The target is a sugar phosphate isomerase/epimerase from Corynebacterium.

Target sequence: MNIILSGTFTTRQDFFTLLGRAVWGVERSAPTNLDGMVDLIRESGLSSITVTGSWQVDTLDSERIEEVCDDLDVALKLNF

Starting nanobody, numbered sequentially along its chain: QVQLVESGGGSVQAGGSLRLSCVASGDTSSILRMGWFRQAPGKEREGVAALFVKTGSTYYADSVKGRFTVSLDNAKNTVYLQMNSLKPEDTALYYCAAYRVNVVSPDSYGPYDYWGQGTQVTVSA

This is the structural model for those sequences.
Amino acid sequence: MNIILSGTFTTRQDFFTLLGRAVWGVERSAPTNLDGMVDLIRESGLSSITVTGSWQVDTLDSERIEEVCDDLDVALKLNF
Amino acid sequence: QVQLVESGGGSVQAGGSLRLSCVASGDTSSILRMGWFRQAPGKEREGVAALFVKTGSTYYADSVKGRFTVSLDNAKNTVYLQMNSLKPEDTALYYCAAYRVNVVSPDSYGPYDYWGQGTQVTVSA
């Protein structure tokens, strides 16, 4: 299952919020930390996430998001 | 397109059970999540239960936890809602919904792209 997130991402919470909206919908609160992102991926069975638009999340948070995806075998494509 | 058809609604006395079915047809290969919503007269539609198709993970509203069970038969593209210990407050029109997500943006609307026609459940005291 691949999802595409479109927008401008300046903080990791921007990413978590749109990811939560895409997967958990409006009836559940979006993730607020990396553990919540892990739960979301495991629950949904996502295999890839593609970000279009602008990825401006800082380097440290970007690396941690990439590490979570690598650990869970999720293909992550960021577009700068 | 995806089409959803609900069945199994009806009238029962409080404490009784009903099983709702929702058959999905059409292009079902990218459905991420299927679920059940309900709407009582004069109230807003509310989520009842949902299931992720790939993993089988489930989610329930607090008001139905322990009484309702959502399940999926992949071979038949059918999601079920087993409703036990029914209460008059469960009286509502029950809708099946399916969510296919390929592109999401801040302007995207709603988690559910496809809705069934609804099936009535009436629970008498």

All structures and changes in binding described here are predictions, not measurements.

Trial 1. Can changing the binder's Tyr59 to Asp and Val101 to Tyr be regarded as beneficial for engaging the target?

Result: No, the pair is predicted to be highly detrimental, and the starting design stays. Originally, Tyr59 rests against target Arg28 and Val101 against target Ile3. The variant cannot be placed reliably on the target, so neither change can be singled out.

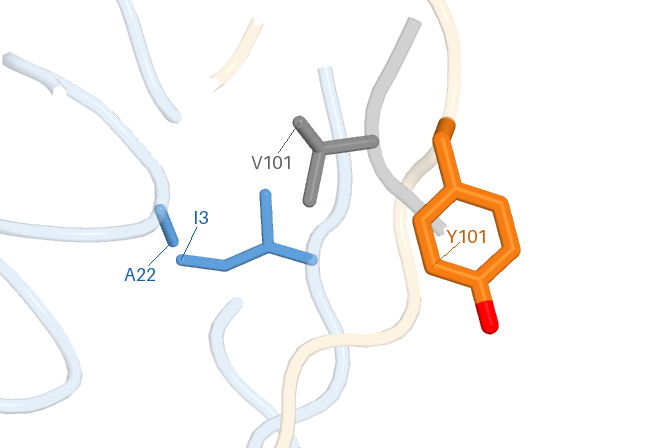
Val101 to Tyr near target Ile3 and Ala22, with the old side chain gray, the new one orange and target residues blue. Here and below, any dashes link polar atoms that lie close in one sampled model; only those that persist from model to model count as bonds in the text.

Trial 2. Do Phe52 to His and Tyr109 to Glu leave the target bound more firmly than the best design so far does?

Result: No, much less firmly in the prediction, and both are dropped. Phe52 nestles among target Val23, Trp24, Glu43 and Ser44, while Tyr109 only grazes target Arg21. No dependable complex emerges, but the smaller, more polar histidine may suit that partly hydrophobic patch poorly.

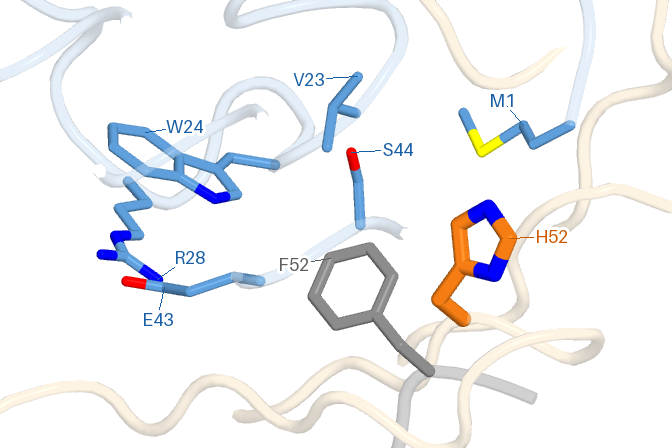
Phe52 to His among target Val23, Trp24, Glu43 and Ser44.

Trial 3. Is complex formation favoured or disfavoured by Ser108 to Asn and Tyr112 to Asp?

Result: Favoured, as computed, and both changes are carried forward. Ser108 brushes target Arg21 and Tyr112 hydrogen-bonds to target Glu27, whereas neither replacement makes a lasting contact. Binder framework residue Phe37 now meets Glu27, although binder Asn102 loses its backbone bond to target Ile4. These contacts do not readily explain the gain.

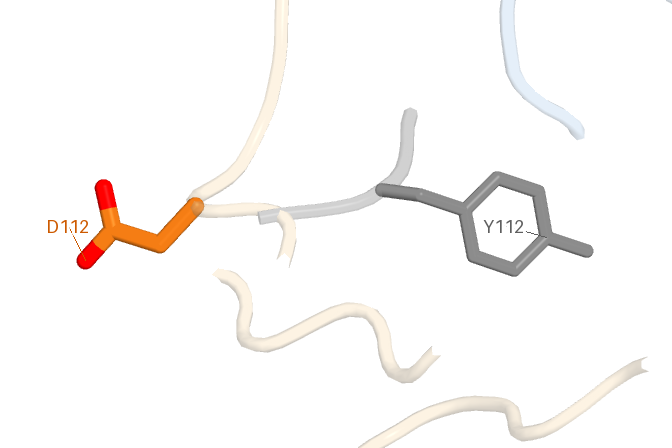
Tyr112 to Asp, with the old binder laid onto the new pose.

Trial 4. Does target engagement benefit from Thr55 to Ser, Tyr59 to Gly and Tyr99 to Asn?

Result: No, it is predicted to suffer greatly, and all are discarded. Thr55 touches target Glu43 and hydrogen-bonds to its backbone, Tyr59 leans on target Arg28, and Tyr99 has no stable contact. The variant's placement is uncertain, though smaller side chains at 55 and 59 could cost packing.

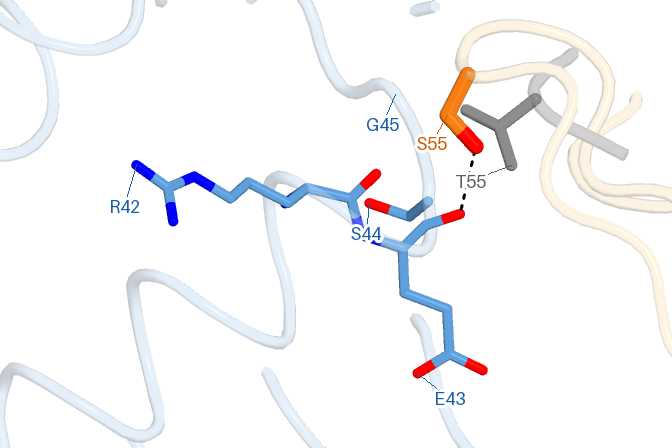
Thr55 to Ser beside target Arg42, Glu43, Ser44 and Gly45.

Trial 5. Is the target held more firmly with Phe52 to Ala and Val101 to Ile?

Result: No, the predicted hold is far weaker, so neither is kept. There is no trustworthy structure to inspect. Losing the ring that covers target Val23 and Trp24 seems a likelier cause than modestly enlarging the side chain beside target Ile3.

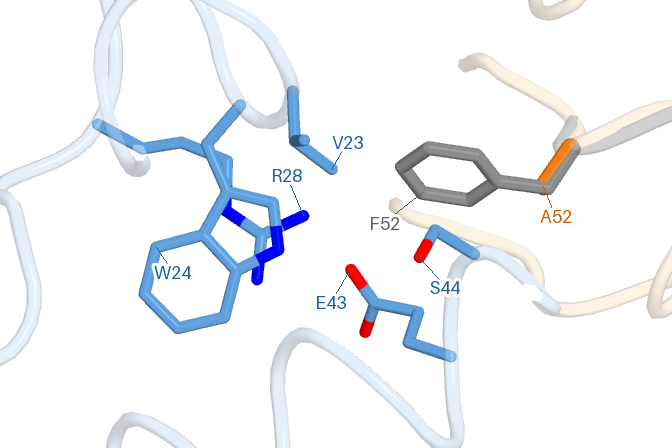
Phe52 to Ala, laid onto the earlier pose, near target Val23 and Trp24.

Trial 6. Do Lys54 to Gly and Arg100 to Asp favour or disfavour the complex?

Result: They are predicted to disfavour it and are set aside. Lys54 lies against target Gly45 and hydrogen-bonds to its backbone, and glycine keeps neither interaction. Position 100 has no lasting contact before or after, which suggests that the loss arises at 54.

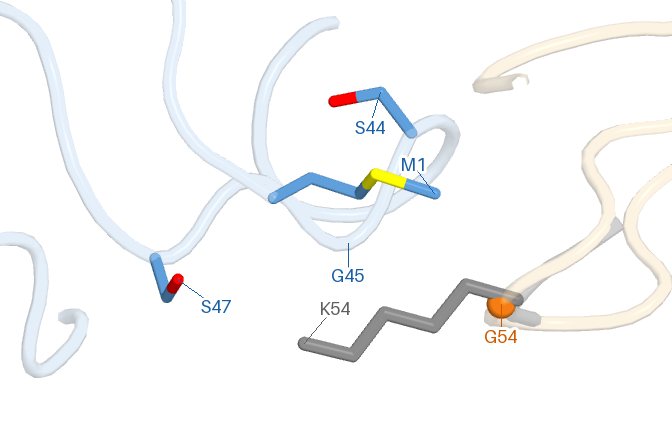
Lys54 to Gly near target Met1, Ser44 and Gly45.

Trial 7. Can Phe52 to Ile and Tyr59 to Phe be considered beneficial?

Result: No, they are computed to be very detrimental and are dropped. No reliable pose is found. Branched isoleucine may fail to reproduce a flat ring's fit against target Val23 and Trp24, though position 59 also loses its hydroxyl near target Arg28.

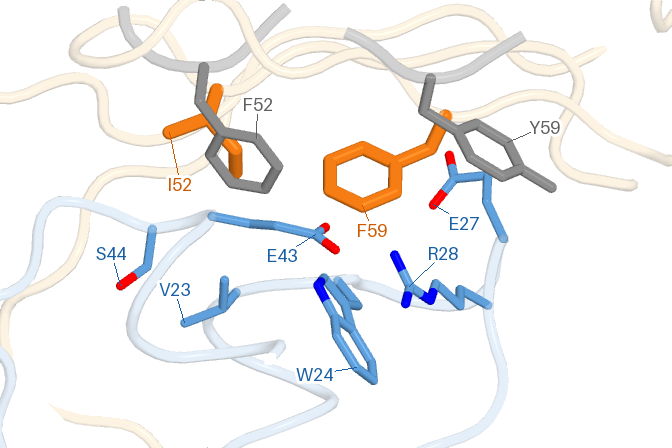
Phe52 to Ile and Tyr59 to Phe near target Val23, Trp24 and Arg28.

Trial 8. Do Phe52 to Trp and Tyr99 to Trp give a firmer grip than the best design so far?

Result: No, the expected grip is much looser, and neither is retained. The variant has no convincing placement. Tyr99 has no steady contact to lose, so tryptophan may be too large for Phe52's site between target Trp24 and Glu43, although bulk at 99 could also interfere.

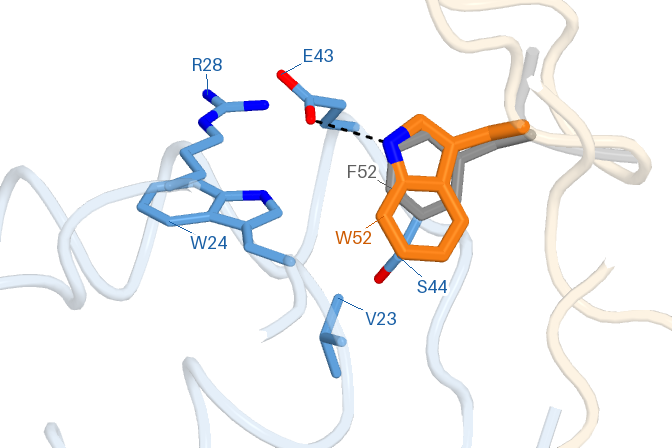
Phe52 to Trp among target Val23, Trp24, Glu43 and Ser44.

Trial 9. Is association favoured or disfavoured by Phe52 to Lys and Tyr59 to Met?

Result: Strongly disfavoured in the prediction, so both are discarded. Flexible chains replace the rings that meet target Trp24 and Arg28, and the new contacts are uncertain. Any attraction between lysine and target Glu43 apparently fails to compensate.

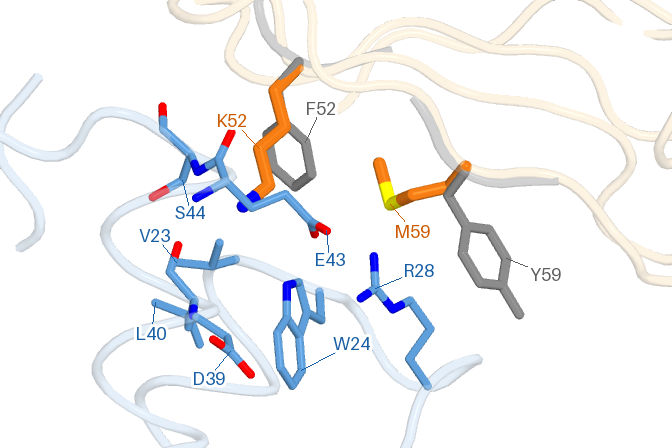
Phe52 to Lys and Tyr59 to Met, laid onto the earlier pose, near target Trp24, Arg28 and Glu43.

Trial 10. Are Ser57 to Asp and Pro106 to Val beneficial for engagement?

Result: No, they are predicted to be highly detrimental and are not kept. Ser57 hydrogen-bonds to the backbone of target Glu43, and Pro106 sits against target Leu18. Aspartate could lose that bond and repel the glutamate, but no dependable structure is available to confirm this.

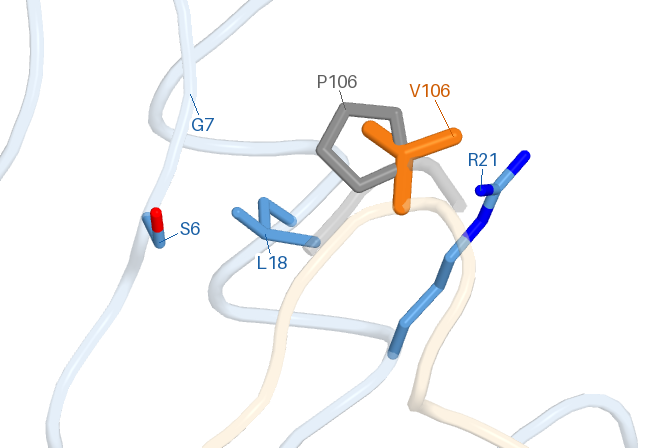
Pro106 to Val near target Ser6, Gly7 and Leu18.

Trial 11. Is the target bound more firmly after Thr55 to Asn and Pro111 to Glu?

Result: No, far less firmly as modelled, and both are dropped. Thr55 fits against target Glu43, while Pro111 only skims target Ala22. With the variant's pose unresolved, a poorer fit at 55 and a less rigid CDR3 loop are both possible.

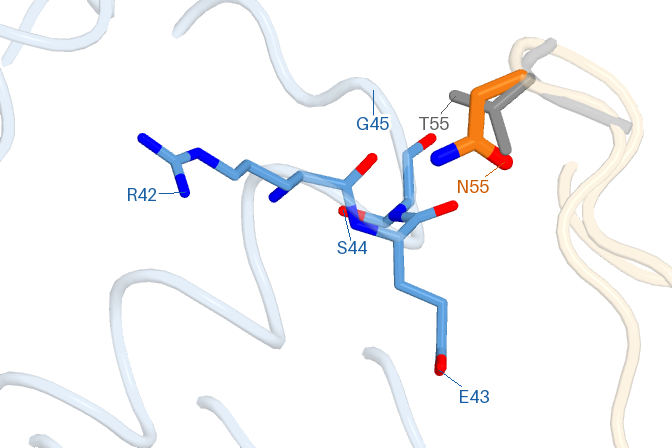
Thr55 to Asn, laid onto the earlier pose, beside target Glu43 and Ser44.

Trial 12. Is complex formation favoured or disfavoured by Tyr59 to Trp and Pro106 to Gln?

Result: Favoured, by prediction, and both join the best design so far. The broader ring of Trp59 covers target Glu27 as well as Arg28. Gln106 gives up proline's contact with target Leu18, but pairs its backbone with target Ser6, touches Gly7 and hydrogen-bonds to the backbone of Thr8. Binder Asn102 also regains its bond to target Ile4. Unlike proline, glutamine has a backbone NH, which may help CDR3 pair with this target strand, though either change could drive the gain.

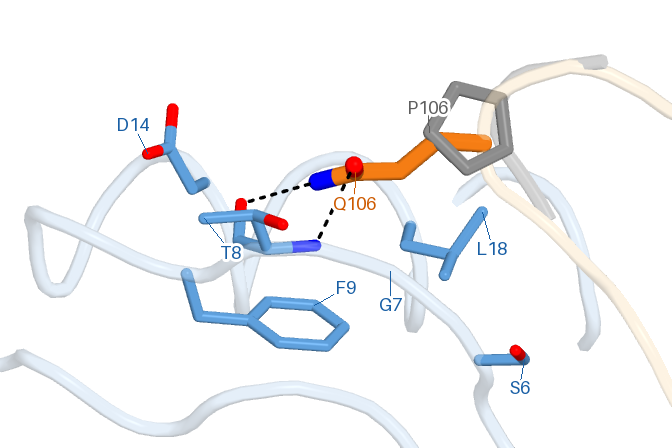
Pro106 to Gln near target Ser6, Gly7, Thr8 and Leu18.

Trial 13. Can Asn102 to Glu and Tyr109 to Gly be regarded as beneficial?

Result: No, they are predicted to be essentially inconsequential and are not adopted. Glu102 preserves the backbone bond to target Ile4, which does not involve the side chain. Gly109 loses tyrosine's packing and hydrogen bond with target Arg21, suggesting that these contribute little.

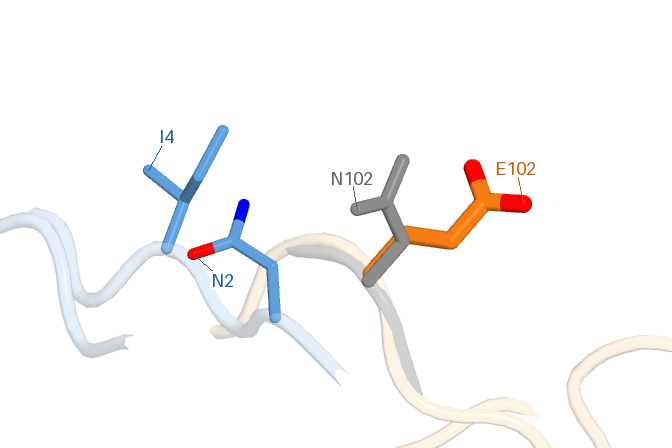
Asn102 to Glu beside target Asn2 and Ile4.

Trial 14. Do Ser57 to Gly, Val104 to Thr and Ser105 to Tyr leave the target more firmly bound?

Result: No, predicted binding is far weaker, and all are discarded. Val104 pairs its backbone with target Ile4 and Ser6 and contacts target Leu18 and Ala22, whereas Thr104 hardly reaches the strand. Tyr105 takes over Leu18 and Ala22, where serine made only a glancing contact with Leu18. Binder residues 101 to 103 lose their hold on target Ile3 and Ile4, and Gly57 leaves target Glu43. Despite new contacts with target Met1, polarity at 104 and bulk at 105 may pry the strands apart.

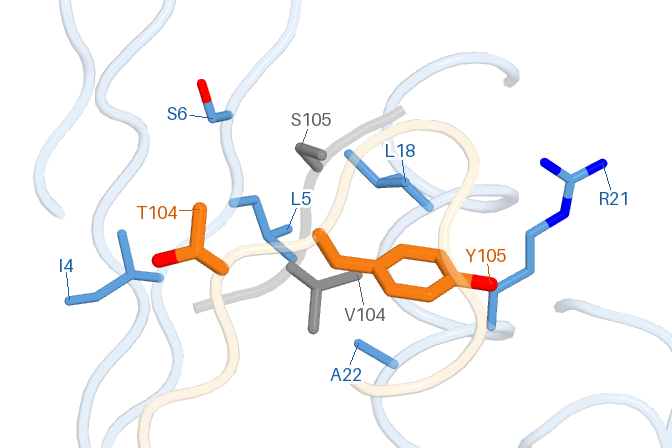
Ser105 to Tyr and Val104 to Thr near target Ile4, Ser6, Leu18 and Ala22.

Trial 15. Do Arg100 to Asp, Asn102 to Gly and Val104 to Phe favour or disfavour the complex?

Result: They are computed to favour it, and all are carried forward. Phe104 keeps the strand pairing and the contact with target Ala22, while trading target Leu18 for Ile3. Gly102 retains its backbone bond, and position 100 still has no stable contact. Binder Val101 gains target Met1, although binder Lys54 loses its bond to target Gly45. The ring may better fill the space between the target's strand and helix, but its effect is not isolated.

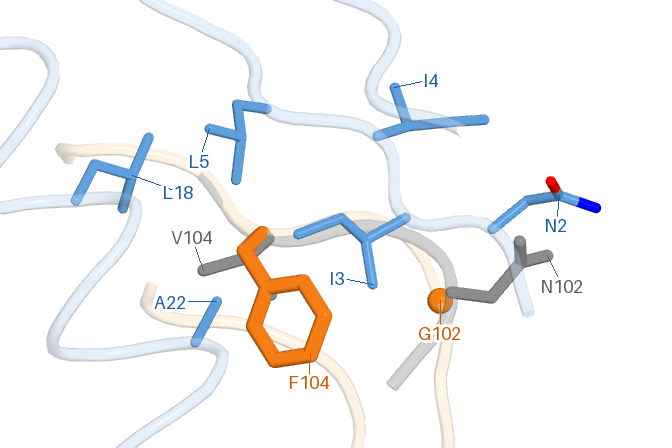
Val104 to Phe and Asn102 to Gly near target Ile3, Ile4 and Ala22.

Trial 16. Does engagement benefit from Val103 to Met and Phe104 to Ile?

Result: No, it is expected to suffer, and neither is kept. Met103 touches target Ile4 as valine does. Ile104 preserves the backbone pairing but shifts from target Ile3 back to Leu18. Contacts gained elsewhere, including binder Arg33 on target Trp24, do not compensate, which supports a preference for an aromatic ring at 104.

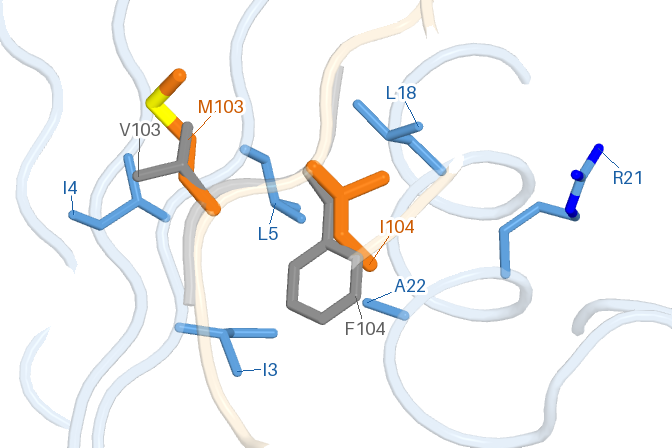
Phe104 to Ile and Val103 to Met near target Ile3, Ile4, Leu18 and Ala22.

Trial 17. With Tyr99 to Phe and Val101 to Tyr, is the target held more firmly than by the best design so far?

Result: Yes, more firmly in the prediction, and both are adopted. Tyr101 keeps valine's contacts with target Met1 and Ile3 and extends to Leu46, plausibly covering more hydrophobic surface. Neither residue at 99 makes a lasting contact. Binder Lys54, Ser57 and Ser105 gain hydrogen bonds, while binder Leu32 and Tyr109 lose some packing. Tyr101 also appears in trial 1, so that loss may reflect Asp59 or the different surrounding sequence.

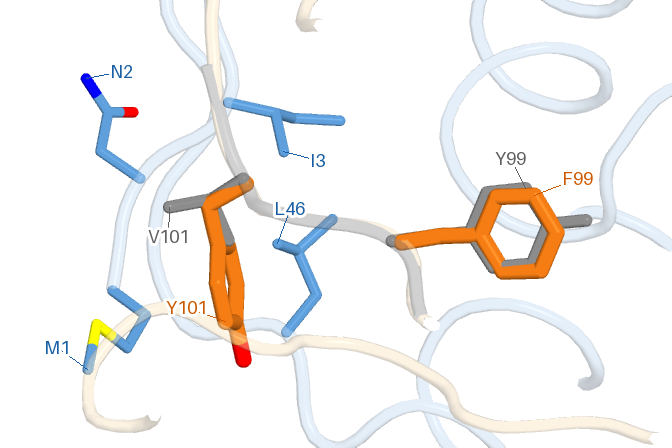
Val101 to Tyr and Tyr99 to Phe, with target Met1, Ile3 and Leu46.

Trial 18. Is association favoured or disfavoured by Phe52 to Ser and Gly102 to Ala?

Result: Heavily disfavoured, as computed, and both are dropped. The variant cannot be positioned with confidence. Because Asn, Glu and Gly at 102 all keep the bond to target Ile4, removing the ring from target Val23 and Trp24 is the likelier cause.

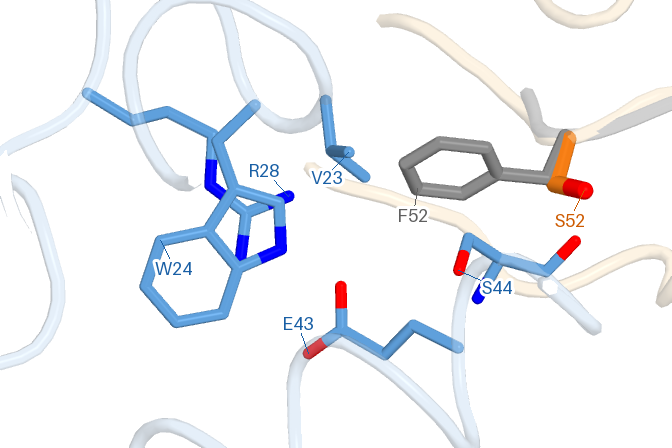
Phe52 to Ser, laid onto the earlier pose, near target Val23 and Trp24.

Trial 19. Can Tyr101 to Leu, Ser105 to Val and Gln106 to Trp be considered beneficial?

Result: No, they are predicted to be detrimental and are set aside. Leu101 keeps target Met1 but loses Ile3 and Leu46. Trp106 reaches target Asp14, Thr17 and Leu18 but forfeits the bonds to target Ser6 and Thr8. Binder positions 105, 108 and 109 all lose hydrogen bonds to target Arg21. The added packing apparently cannot repay these losses.

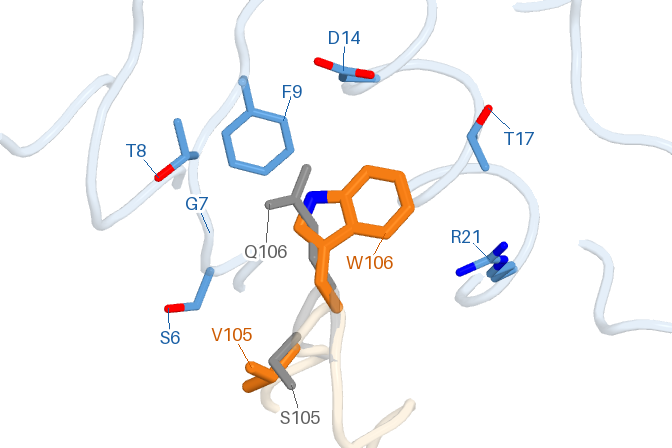
Gln106 to Trp and Ser105 to Val near target Ser6, Thr8, Asp14 and Arg21.

The best design overall comes from trial 17 and is predicted to bind far better than the start. It carries Tyr59 to Trp, Tyr99 to Phe, Arg100 to Asp, Val101 to Tyr, Asn102 to Gly, Val104 to Phe, Pro106 to Gln, Ser108 to Asn and Tyr112 to Asp.

Final sequence: QVQLVESGGGSVQAGGSLRLSCVASGDTSSILRMGWFRQAPGKEREGVAALFVKTGSTWYADSVKGRFTVSLDNAKNTVYLQMNSLKPEDTALYYCAAFDYGVFSQDNYGPDDYWGQGTQVTVSA

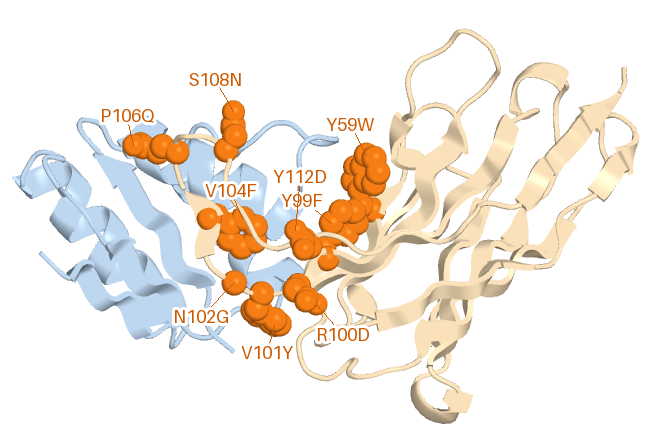
The final complex, with the target pale blue, the binder pale orange and side chains that differ from the start as orange spheres.

The predictions favour a binder whose CDR3 runs along the target's N-terminal strand, with the backbone of positions 102, 104 and 106 pairing with target Ile4 and Ser6. Since every trial combines changes, individual side-chain preferences remain inferences. Aromatic rings suit 101, against target Met1, Ile3 and Leu46, and 104, between target Ile3 and Ala22. Serine suits 105 near target Arg21, glutamine suits 106 near target Thr8, and positions 102 and 109 appear tolerant.

In CDR2, the predictions favour Phe52 against target Val23 and Trp24, as every replacement tried, even an aromatic one, accompanies a large loss. They also favour the hydrogen-bonding Lys54, Thr55 and Ser57 along the backbone of target Glu43 and Gly45, and a broad ring at 59 over target Glu27 and Arg28. They argue against replacing Phe52, trimming these CDR2 side chains, combining polarity at 104 with bulk at 105, or trading strand hydrogen bonds for extra packing on the target's helix.